# A nanobody against a Caudoviricetes coil containing protein

A leucine projects from a helix of the target, a coil containing protein from unclassified Caudoviricetes. Its branched, nonpolar side chain offers a binder something to bury, close to a set of strands with backbone groups available for hydrogen bonding. The binder is a nanobody (VHH) of 117 residues.

Target sequence: MRKSVKRAYETLGFSEDKPATSGTYAVVCMEYDDVPYLANVCIDPGLVEDPELGTTDLESYHCGLTDLLYKRVSD

Starting design: EVQLVESGGGLVQPGGSLTLSCAASGFTISDYYMAWYRQAPGKKRELVAYIISDGNILYMKSVKGRFTISRDNAKNSVYLQMNSLRAEDTAVYYCAATDTETGTEYWGQGTLVTVSS

Predicted complex (target, then binder):
């Protein structure tokens, strides 16, 4: 990811820090053709509910990127 | 004074199309990251699409290939072209702008899209 694009995501409120607060989050993910997309997920402490991928541990959650970017979009 | 005004919402049948518009005043949209969010009744708000720059646009997976975000700097407006609409696309759609330098966020009032037979 280019440094200028990463800075844009950070200005938008995305962070590489794994969420510690429950809520709904947007996550920057990767598709099979290396095109990024947004996943909207529900997070409870330690768990991610992804409508596409199901429920998994936050530490095990992957959607095509090595370092995921998370933005809290609601409680 | 900063203002975002959405329009173009309405009732449409499944498989139909709508174009949402977001007219900005009080600022120049080229200095902002522009987004569409949506919130269905009884559900949490979702991020639908971002336009970060002309070459950097992101969509939520379920709308990719059906929805297109665009902007017209001359009209100071952002659009969401919605094709192949489905019942699950029923929601209030919100336009949002984020200042590229400060991260200050502005929101529109929302426009309702109902997809129903």
């Amino acid at each position: 990811m280019r440094k200028s694009v990463k800075r844009a995501y950070e200005t938008l409120g995305f962070s590489e820090d794994k969420p510690a607060t429950s809520g709904t989050y947007a996550v920057v993910c990767m598709e099979y053709d290396d095109v990024p997309y947004l996943a909207n997920v529900c997070i409870d402490p330690g768990l991610v509910e992804d409508p596409e991928l199901g429920t998994t541990d936050l530490e095990s959650y992957h959607c095509g990127l090595t370092d995921l970017l998370y933005k809290r979009v609601s409680d | 004074e900063v203002q975002l005004v959405e329009s173009g919402g309405g009732l449409v049948q499944p498989g139909g199309s709508l174009t949402l518009s977001c007219a900005a005043s009080g600022f120049t949209i080229s200095d902002y990251y522009m987004a569409w969010y949506r919130q269905a009744p009884g559900k949490k708000r979702e991020l639908v699409a971002y336009i970060i720059s002309d070459g950097n646009i992101l969509y939520m997976k379920s709308v990719k290939g059906r929805f297109t975000i665009s902007r017209d700097n001359a009209k100071n407006s952002v659009y969401l072209q919605m094709n192949s609409l489905r019942a699950e696309d029923t929601a209030v759609y919100y336009c949002a702008a984020t200042d590229t330098e400060t991260g200050t966020e502005y929101w529109g009032q929302g426009t309702l899209v109902t997809v129903s037979s």

Nothing here is measured in a laboratory: structures are computed, and each outcome is a model's judgment of the predicted interface. Numbering runs sequentially along each chain and follows no antibody scheme.

That leucine is target L12, and in the starting design binder Y33 (CDR1), Y50 and I52 (CDR2), and T98 (CDR3) gather around it. On the strands, binder L47 and L58 rest against target L38, while binder Y59 and K61 pair with its backbone. Target K71 forms hydrogen bonds with binder Y37 and Y50 and a salt bridge with binder E105. Each variant is made from the current lead and compared with it, beginning with this design.

## 1. L58V + T98A

The variant L58V + T98A ranks far worse than the starting design. Binder L58, in CDR2, lies against target Y9, V28 and L38, and binder T98 touches target L12. Both replacements are shorter and may leave gaps in the packing, but the variant has no reliable pose in which to check this.

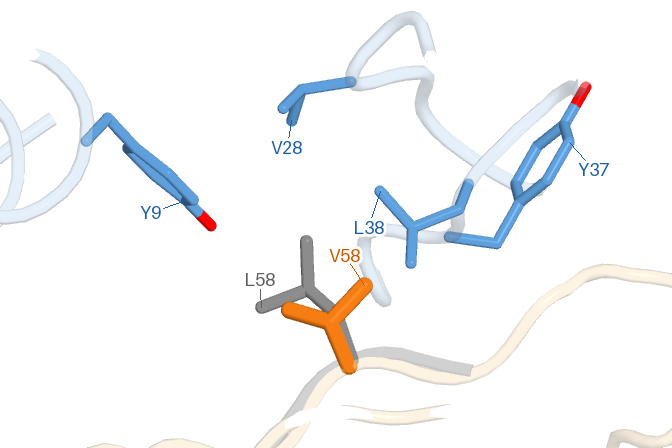
L58V is laid onto the earlier design's pose near target Y9, V28, Y37 and L38, with the old side chain gray, the new one orange and target residues blue. Each close-up shows one of several predicted models, with close polar atoms joined by dashes; the description keeps to bonds found in a majority of the models.

## 2. I52E + N56G + E101S

Combining I52E + N56G + E101S brings a large predicted loss. In the current lead, binder I52 covers A8, Y9 and L12 on the target helix. Binder N56 only grazes target V5 and Y9, and binder E101, in CDR3, has no lasting contact. The variant cannot be placed with confidence. A carboxylate is costly to bury on a nonpolar patch, which makes I52E the likeliest cause, though it is not tested alone.

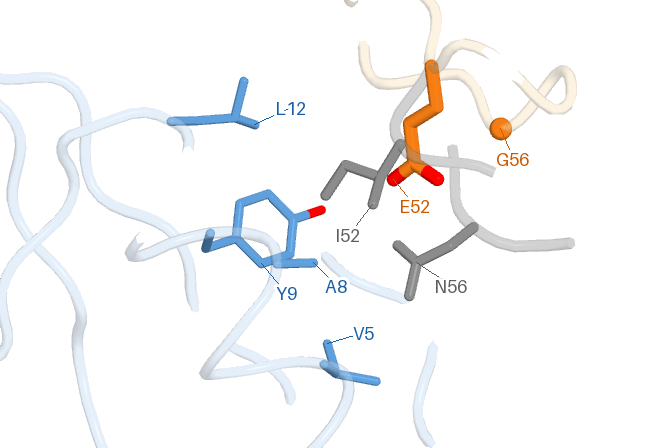
I52E and N56G are shown with target V5, A8, Y9 and L12.

## 3. Y33D + L58I

With Y33D + L58I, the design underperforms in silico. The ring of binder Y33 spans target A8, T11 and L12, and aspartate substitutes a short, charged group. Isoleucine keeps the volume of binder L58 but branches closer to the backbone. Either change could disturb the packing, and the new contacts are too uncertain to tell which does.

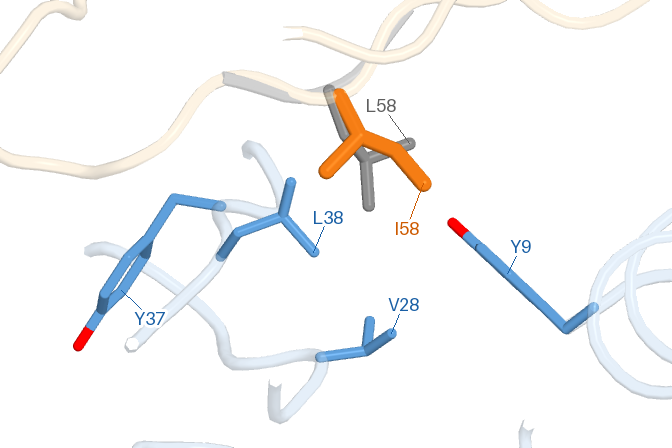
L58I is overlaid on the earlier pose beside target Y9, V28, Y37 and L38.

## 4. L58Y + T100E

A large predicted loss follows L58Y + T100E. No dependable pose emerges, but a tyrosine may be too bulky for the space that binder L58 fills among target Y9, V28 and L38. Binder T100, in CDR3, only brushes target T11, so it has little contact to lose, although the added charge could also matter.

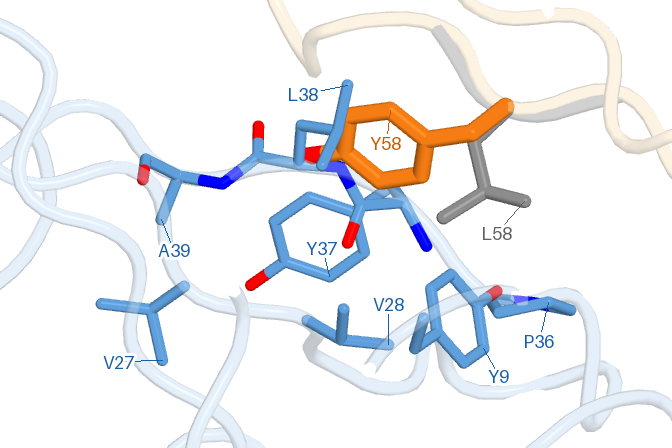
L58Y is set onto the earlier pose among target residues including Y9, V28, P36, Y37 and L38.

## 5. Y33R + L58G + T98I

The mutations Y33R + L58G + T98I underperform by a wide margin in silico, leaving the binder's position unresolved. Arginine brings a charge to where binder Y33 covers the target helix. Glycine removes the side chain that reaches target Y9, V28 and L38, and isoleucine adds bulk beside target L12. Both the helix and the strands probably lose fit.

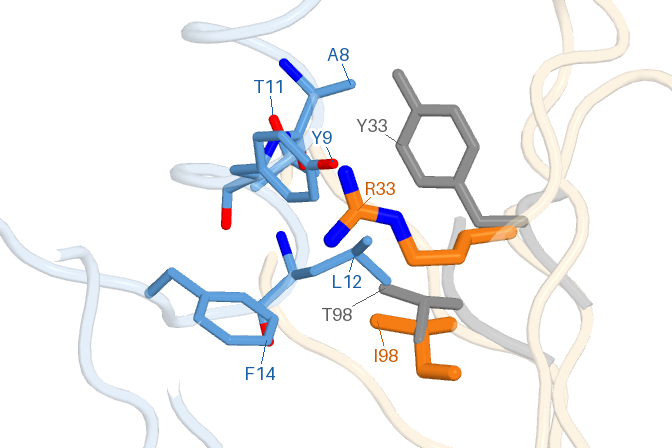
Y33R and T98I are superimposed on the earlier pose with target A8, Y9, T11, L12 and F14.

## 6. Y33Q + I52L + E105A

Against the current lead, still the starting design, Y33Q + I52L + E105A ranks far worse. The first two mutations reshape the surface that meets target A8 and L12. The third removes the CDR3 carboxylate that pairs with target K71. Poorer packing and the missing salt bridge are both plausible causes, but there is no trustworthy pose to inspect.

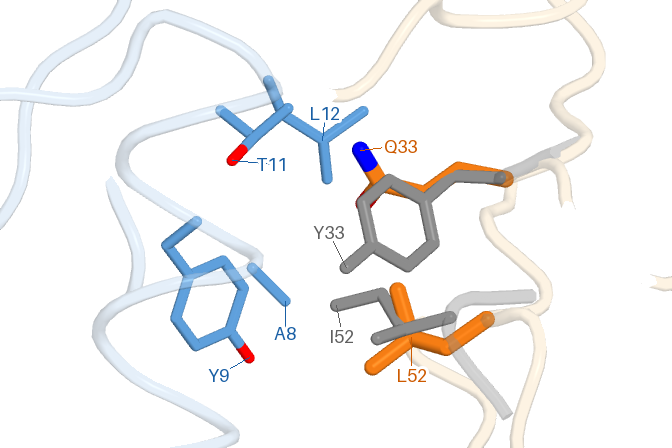
Y33Q and I52L appear on the earlier pose next to target A8, Y9, T11 and L12.

## 7. I52W + I57T + D99S

The variant I52W + I57T + D99S ranks better and becomes the current lead, carrying all three mutations forward. Binder W52 lies against target Y9 and L12, whereas isoleucine also reached A8. Binder position 57 still has no stable contact, and position 99 still only skims target T11.

Elsewhere, binder R45, L58 and M60 gain packing against target V73, Y37 and L38, respectively, while binder K61 loses its contact with target E52. A broad indole ring plausibly suits the aromatic and aliphatic face of the helix, but the gain belongs to the three mutations together.

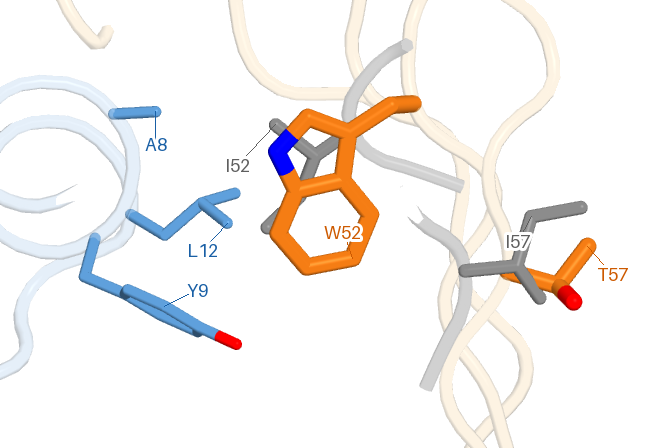
I52W and I57T are shown with target A8, Y9 and L12.

## 8. Y33L + S99D

Introducing Y33L + S99D produces a large predicted loss. S99D restores the starting residue at the fringe of the interface, near target T11. Y33L keeps a nonpolar side chain facing target A8, T11 and L12, but trades a flat ring for a fork. Shape may matter here as well as hydrophobicity, though the binder cannot be positioned well enough to confirm it.

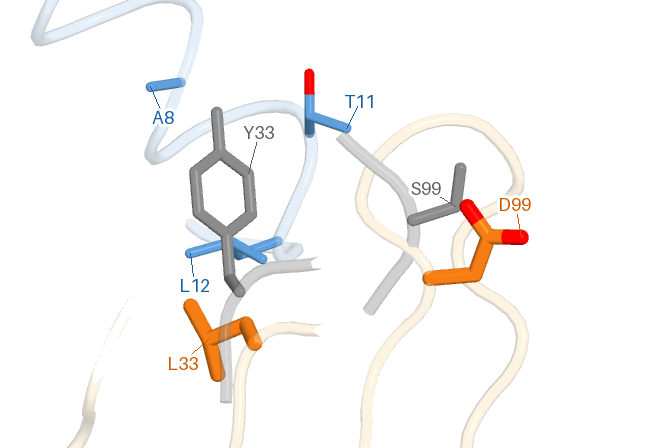
Y33L and S99D are drawn alongside target A8, T11 and L12.

## 9. Y33V + Y50P

The pair Y33V + Y50P outperforms the current lead in silico, and both mutations are kept. Binder V33 and P50 each still touch target L12. Position 33 gives up target A8 and T11, and position 50 gives up target F14 and its hydrogen bond to K71. Binder Y37 also loses its bond to that lysine, and binder L58 and M60 lose the contacts gained in variant 7.

In return, binder W52 forms hydrogen bonds to target T11 and the backbone of A8, and binder L47 reaches target F14. Removing two large rings may let the tryptophan settle against the helix. A smaller side chain can thus be useful for the room it leaves its neighbors.

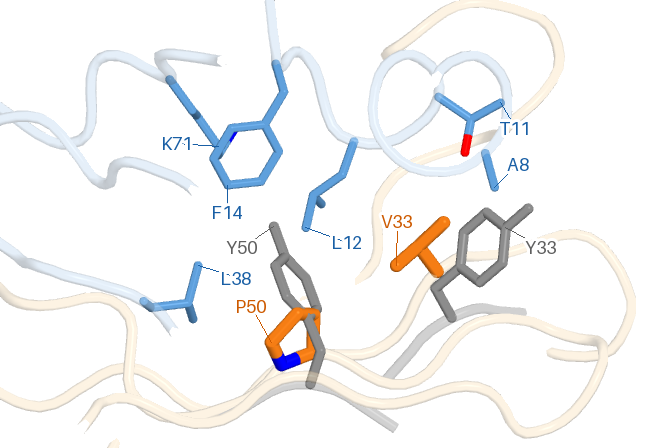
Y50P and Y33V are shown with target A8, T11, L12, F14, L38 and K71.

## 10. W52V + Y59W

With W52V + Y59W, the design ranks far worse than the new lead and has no well-defined pose. Valine can neither match the reach of binder W52 across the helix nor form its side-chain hydrogen bonds. Binder Y59 holds target L38 through the backbone, which tryptophan could in principle also do. Position 52 is therefore the more obvious suspect, although bulk at 59 may contribute.

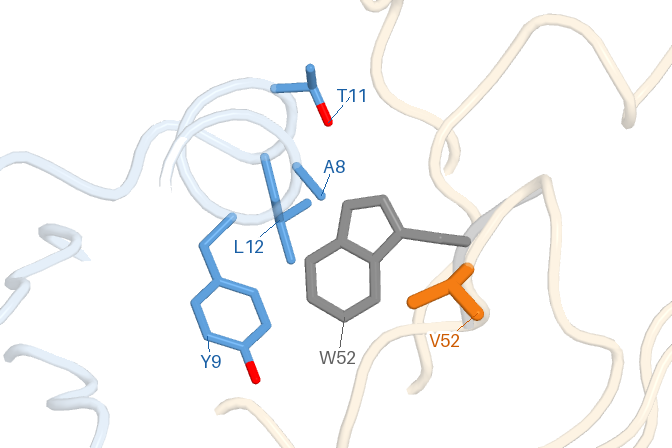
W52V is placed on the earlier pose against target A8, Y9, T11 and L12.

## 11. V33I + P50L + Y59L

The result of V33I + P50L + Y59L is a large predicted loss. The mutated residues keep their contacts: binder I33 and L50 touch target L12, and binder L59 pairs with the backbone of target L38. Binder L58 and M60 even regain packing on the strands.

However, binder W52 loses its hydrogen bonds to target A8 and T11, and binder K64 loses one to the backbone of target P36. The larger side chains at 33 and 50 may push the tryptophan out of position.

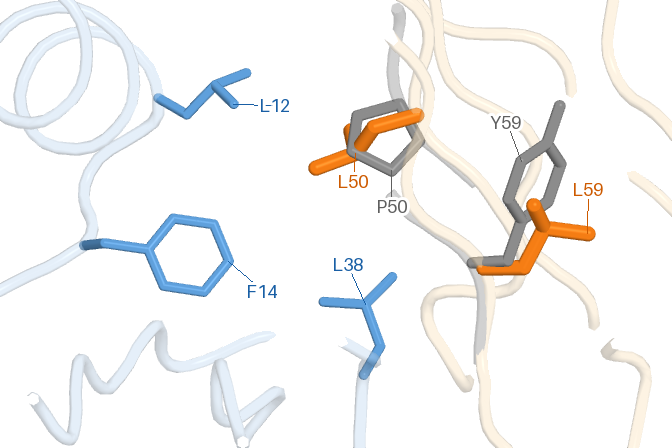
P50L and Y59L are drawn with target L12, F14 and L38.

## 12. P50N + W52L + S99T

In silico, P50N + W52L + S99T underperforms heavily. Binder N50 merely grazes target Y9, and binder L52 keeps Y9 but none of the tryptophan's other contacts, so neither position now covers target L12. Binder T99 has no consistent contact, and binder R45 stops packing against target V73. Binder L58 and M60 gain contacts on the strands, which apparently cannot make up for the loosened hold on the helix.

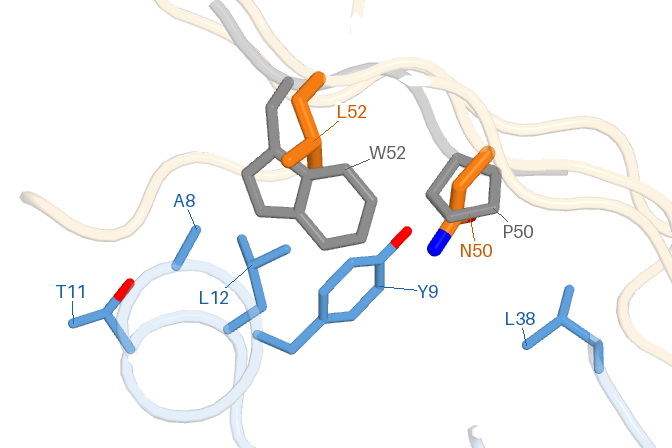
W52L and P50N appear with target A8, Y9, T11, L12 and L38.

## 13. V33D + W52I + L58I

The variant V33D + W52I + L58I ranks worse. Binder D33 still touches target L12 and adds hydrogen bonds to its backbone and to T11. Binder I58 adds target V28 and Y37 to the leucine's current partners, Y9, P36 and L38, and binder N56 now packs against target Y9 and hydrogen bonds with it.

Binder I52 covers target A8, Y9 and L12 but lacks the tryptophan's hydrogen bonds. That loss, along with the cost of stripping water from aspartate, may outweigh the added contacts.

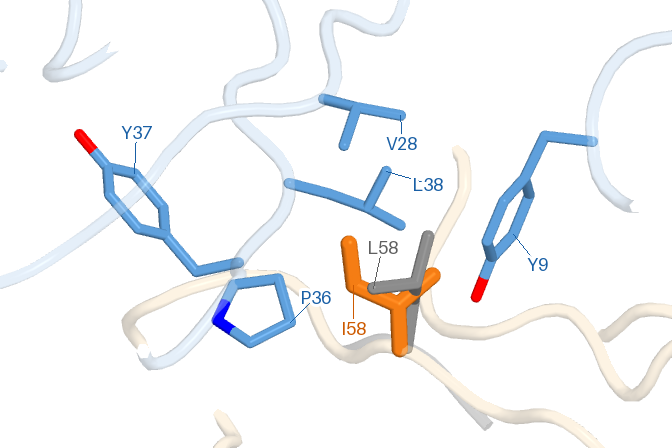
L58I is shown among target Y9, V28, P36, Y37 and L38.

## 14. Y59L + T100H

The ranking is essentially unchanged by Y59L + T100H, and neither mutation is kept. Binder L59 preserves the backbone bond to target L38, which needs no aromatic ring. Binder H100 touches target T11 more lightly than threonine does, binder P50 gains contact with target L38, and binder K64 loses its bond to target P36.

Variant 11 shares both Y59L and the lost K64 bond, so its poor outcome more probably stems from positions 33 and 50.

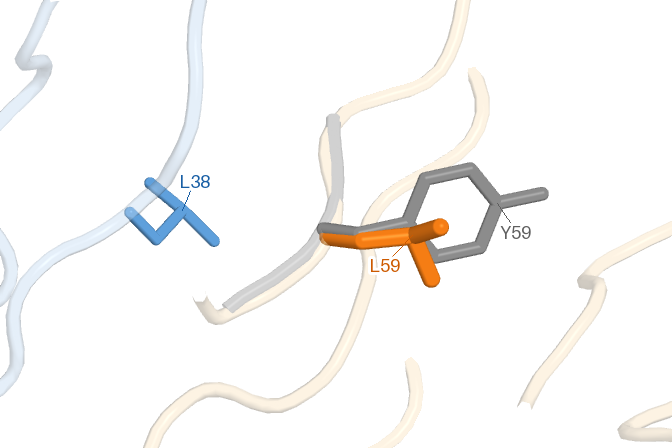
Y59L is drawn beside target L38.

## 15. P50L + Y59W + T98K

Together, P50L + Y59W + T98K give a large predicted loss and no credible pose. Binder P50 and T98 both border target L12, where leucine may crowd the fit and lysine introduces a long, charged side chain. P50L and Y59W have each appeared in an earlier losing variant, so the blame cannot be narrowed to one mutation.

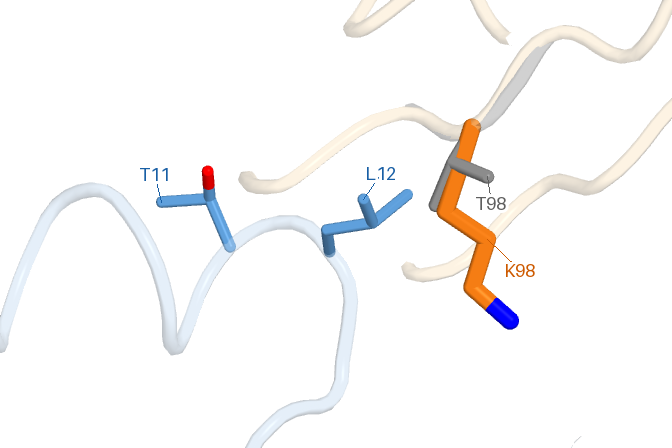
T98K is laid onto the earlier pose near target T11 and L12.

## 16. W52A + L58M + T98F

The combination W52A + L58M + T98F ranks far below the current lead. Alanine removes the indole that covers the target helix, methionine puts a more flexible chain against target Y9, P36 and L38, and phenylalanine adds a ring beside target L12. A cavity in one place and crowding in another would explain the result, but the variant's placement is uncertain.

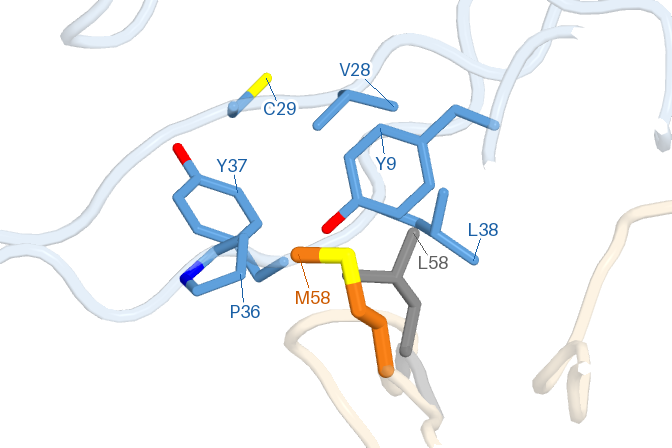
L58M is overlaid on the earlier pose with target Y9, V28, C29, P36, Y37 and L38.

## 17. V33W + P50M + S99T

With V33W + P50M + S99T, the design underperforms sharply in silico. Binder S99 hardly meets target T11, whereas the compact V33 and P50 sit directly against target L12. No reliable pose is found, but enlarging both may crowd binder W52, as inferred for variant 11.

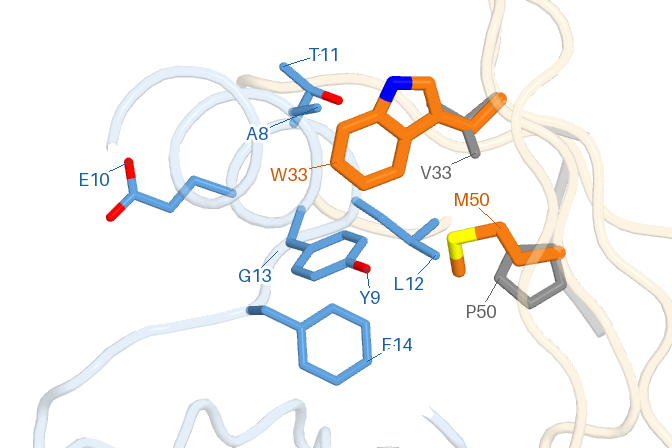
V33W and P50M are set onto the earlier pose along target residues A8 through F14.

## What the target asks of a binder

The best design is variant 9, which carries Y33V + Y50P + I52W + I57T + D99S and ranks far better than the start, with a confidently predicted interface.

Final design: EVQLVESGGGLVQPGGSLTLSCAASGFTISDYVMAWYRQAPGKKRELVAPIWSDGNTLYMKSVKGRFTISRDNAKNSVYLQMNSLRAEDTAVYYCAATSTETGTEYWGQGTLVTVSS

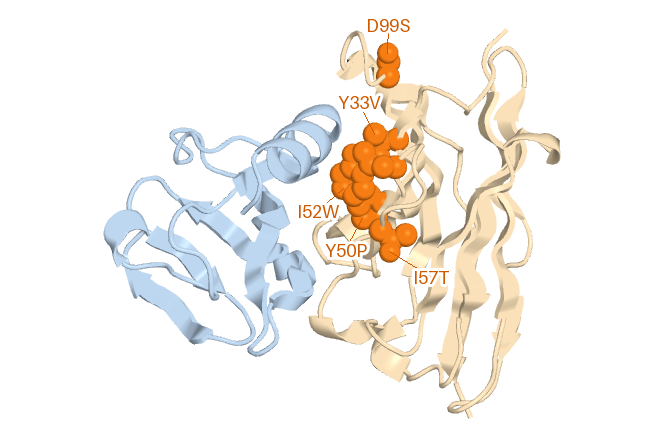
The whole final complex is shown with the target pale blue, the binder pale orange and the side chains that differ from the start as orange spheres.

At the helix, the predictions favor a close, largely nonpolar fit around target L12. Tryptophan at binder position 52 covers target A8, Y9 and L12 and forms hydrogen bonds to T11 and the A8 backbone. It does best alongside compact V33 and P50, with the small T98 completing the enclosure. These preferences describe a combination, since no mutation is tested alone.

On the strands, the predictions favor keeping leucine at binder position 58, bridging target Y9 and L38. Every variant that replaces it ranks lower. Binder position 59 works through its backbone and appears to accept leucine as well as tyrosine. The framework supplies much of the remaining interface: binder L47 lies against target F14, A26 and L38, and binder K44, R45, K61 and K64 bond to the target backbone. These framework residues are never varied, so their best side chains are unknown. Binder E105 provides an acidic partner for target K71.

The predictions weigh against charged side chains at binder positions 33, 52 and 98, against shrinking W52, and against enlarging V33 and P50 once that trio is in place. Extra contacts on the strands do not appear to compensate for a poorer fit on the helix.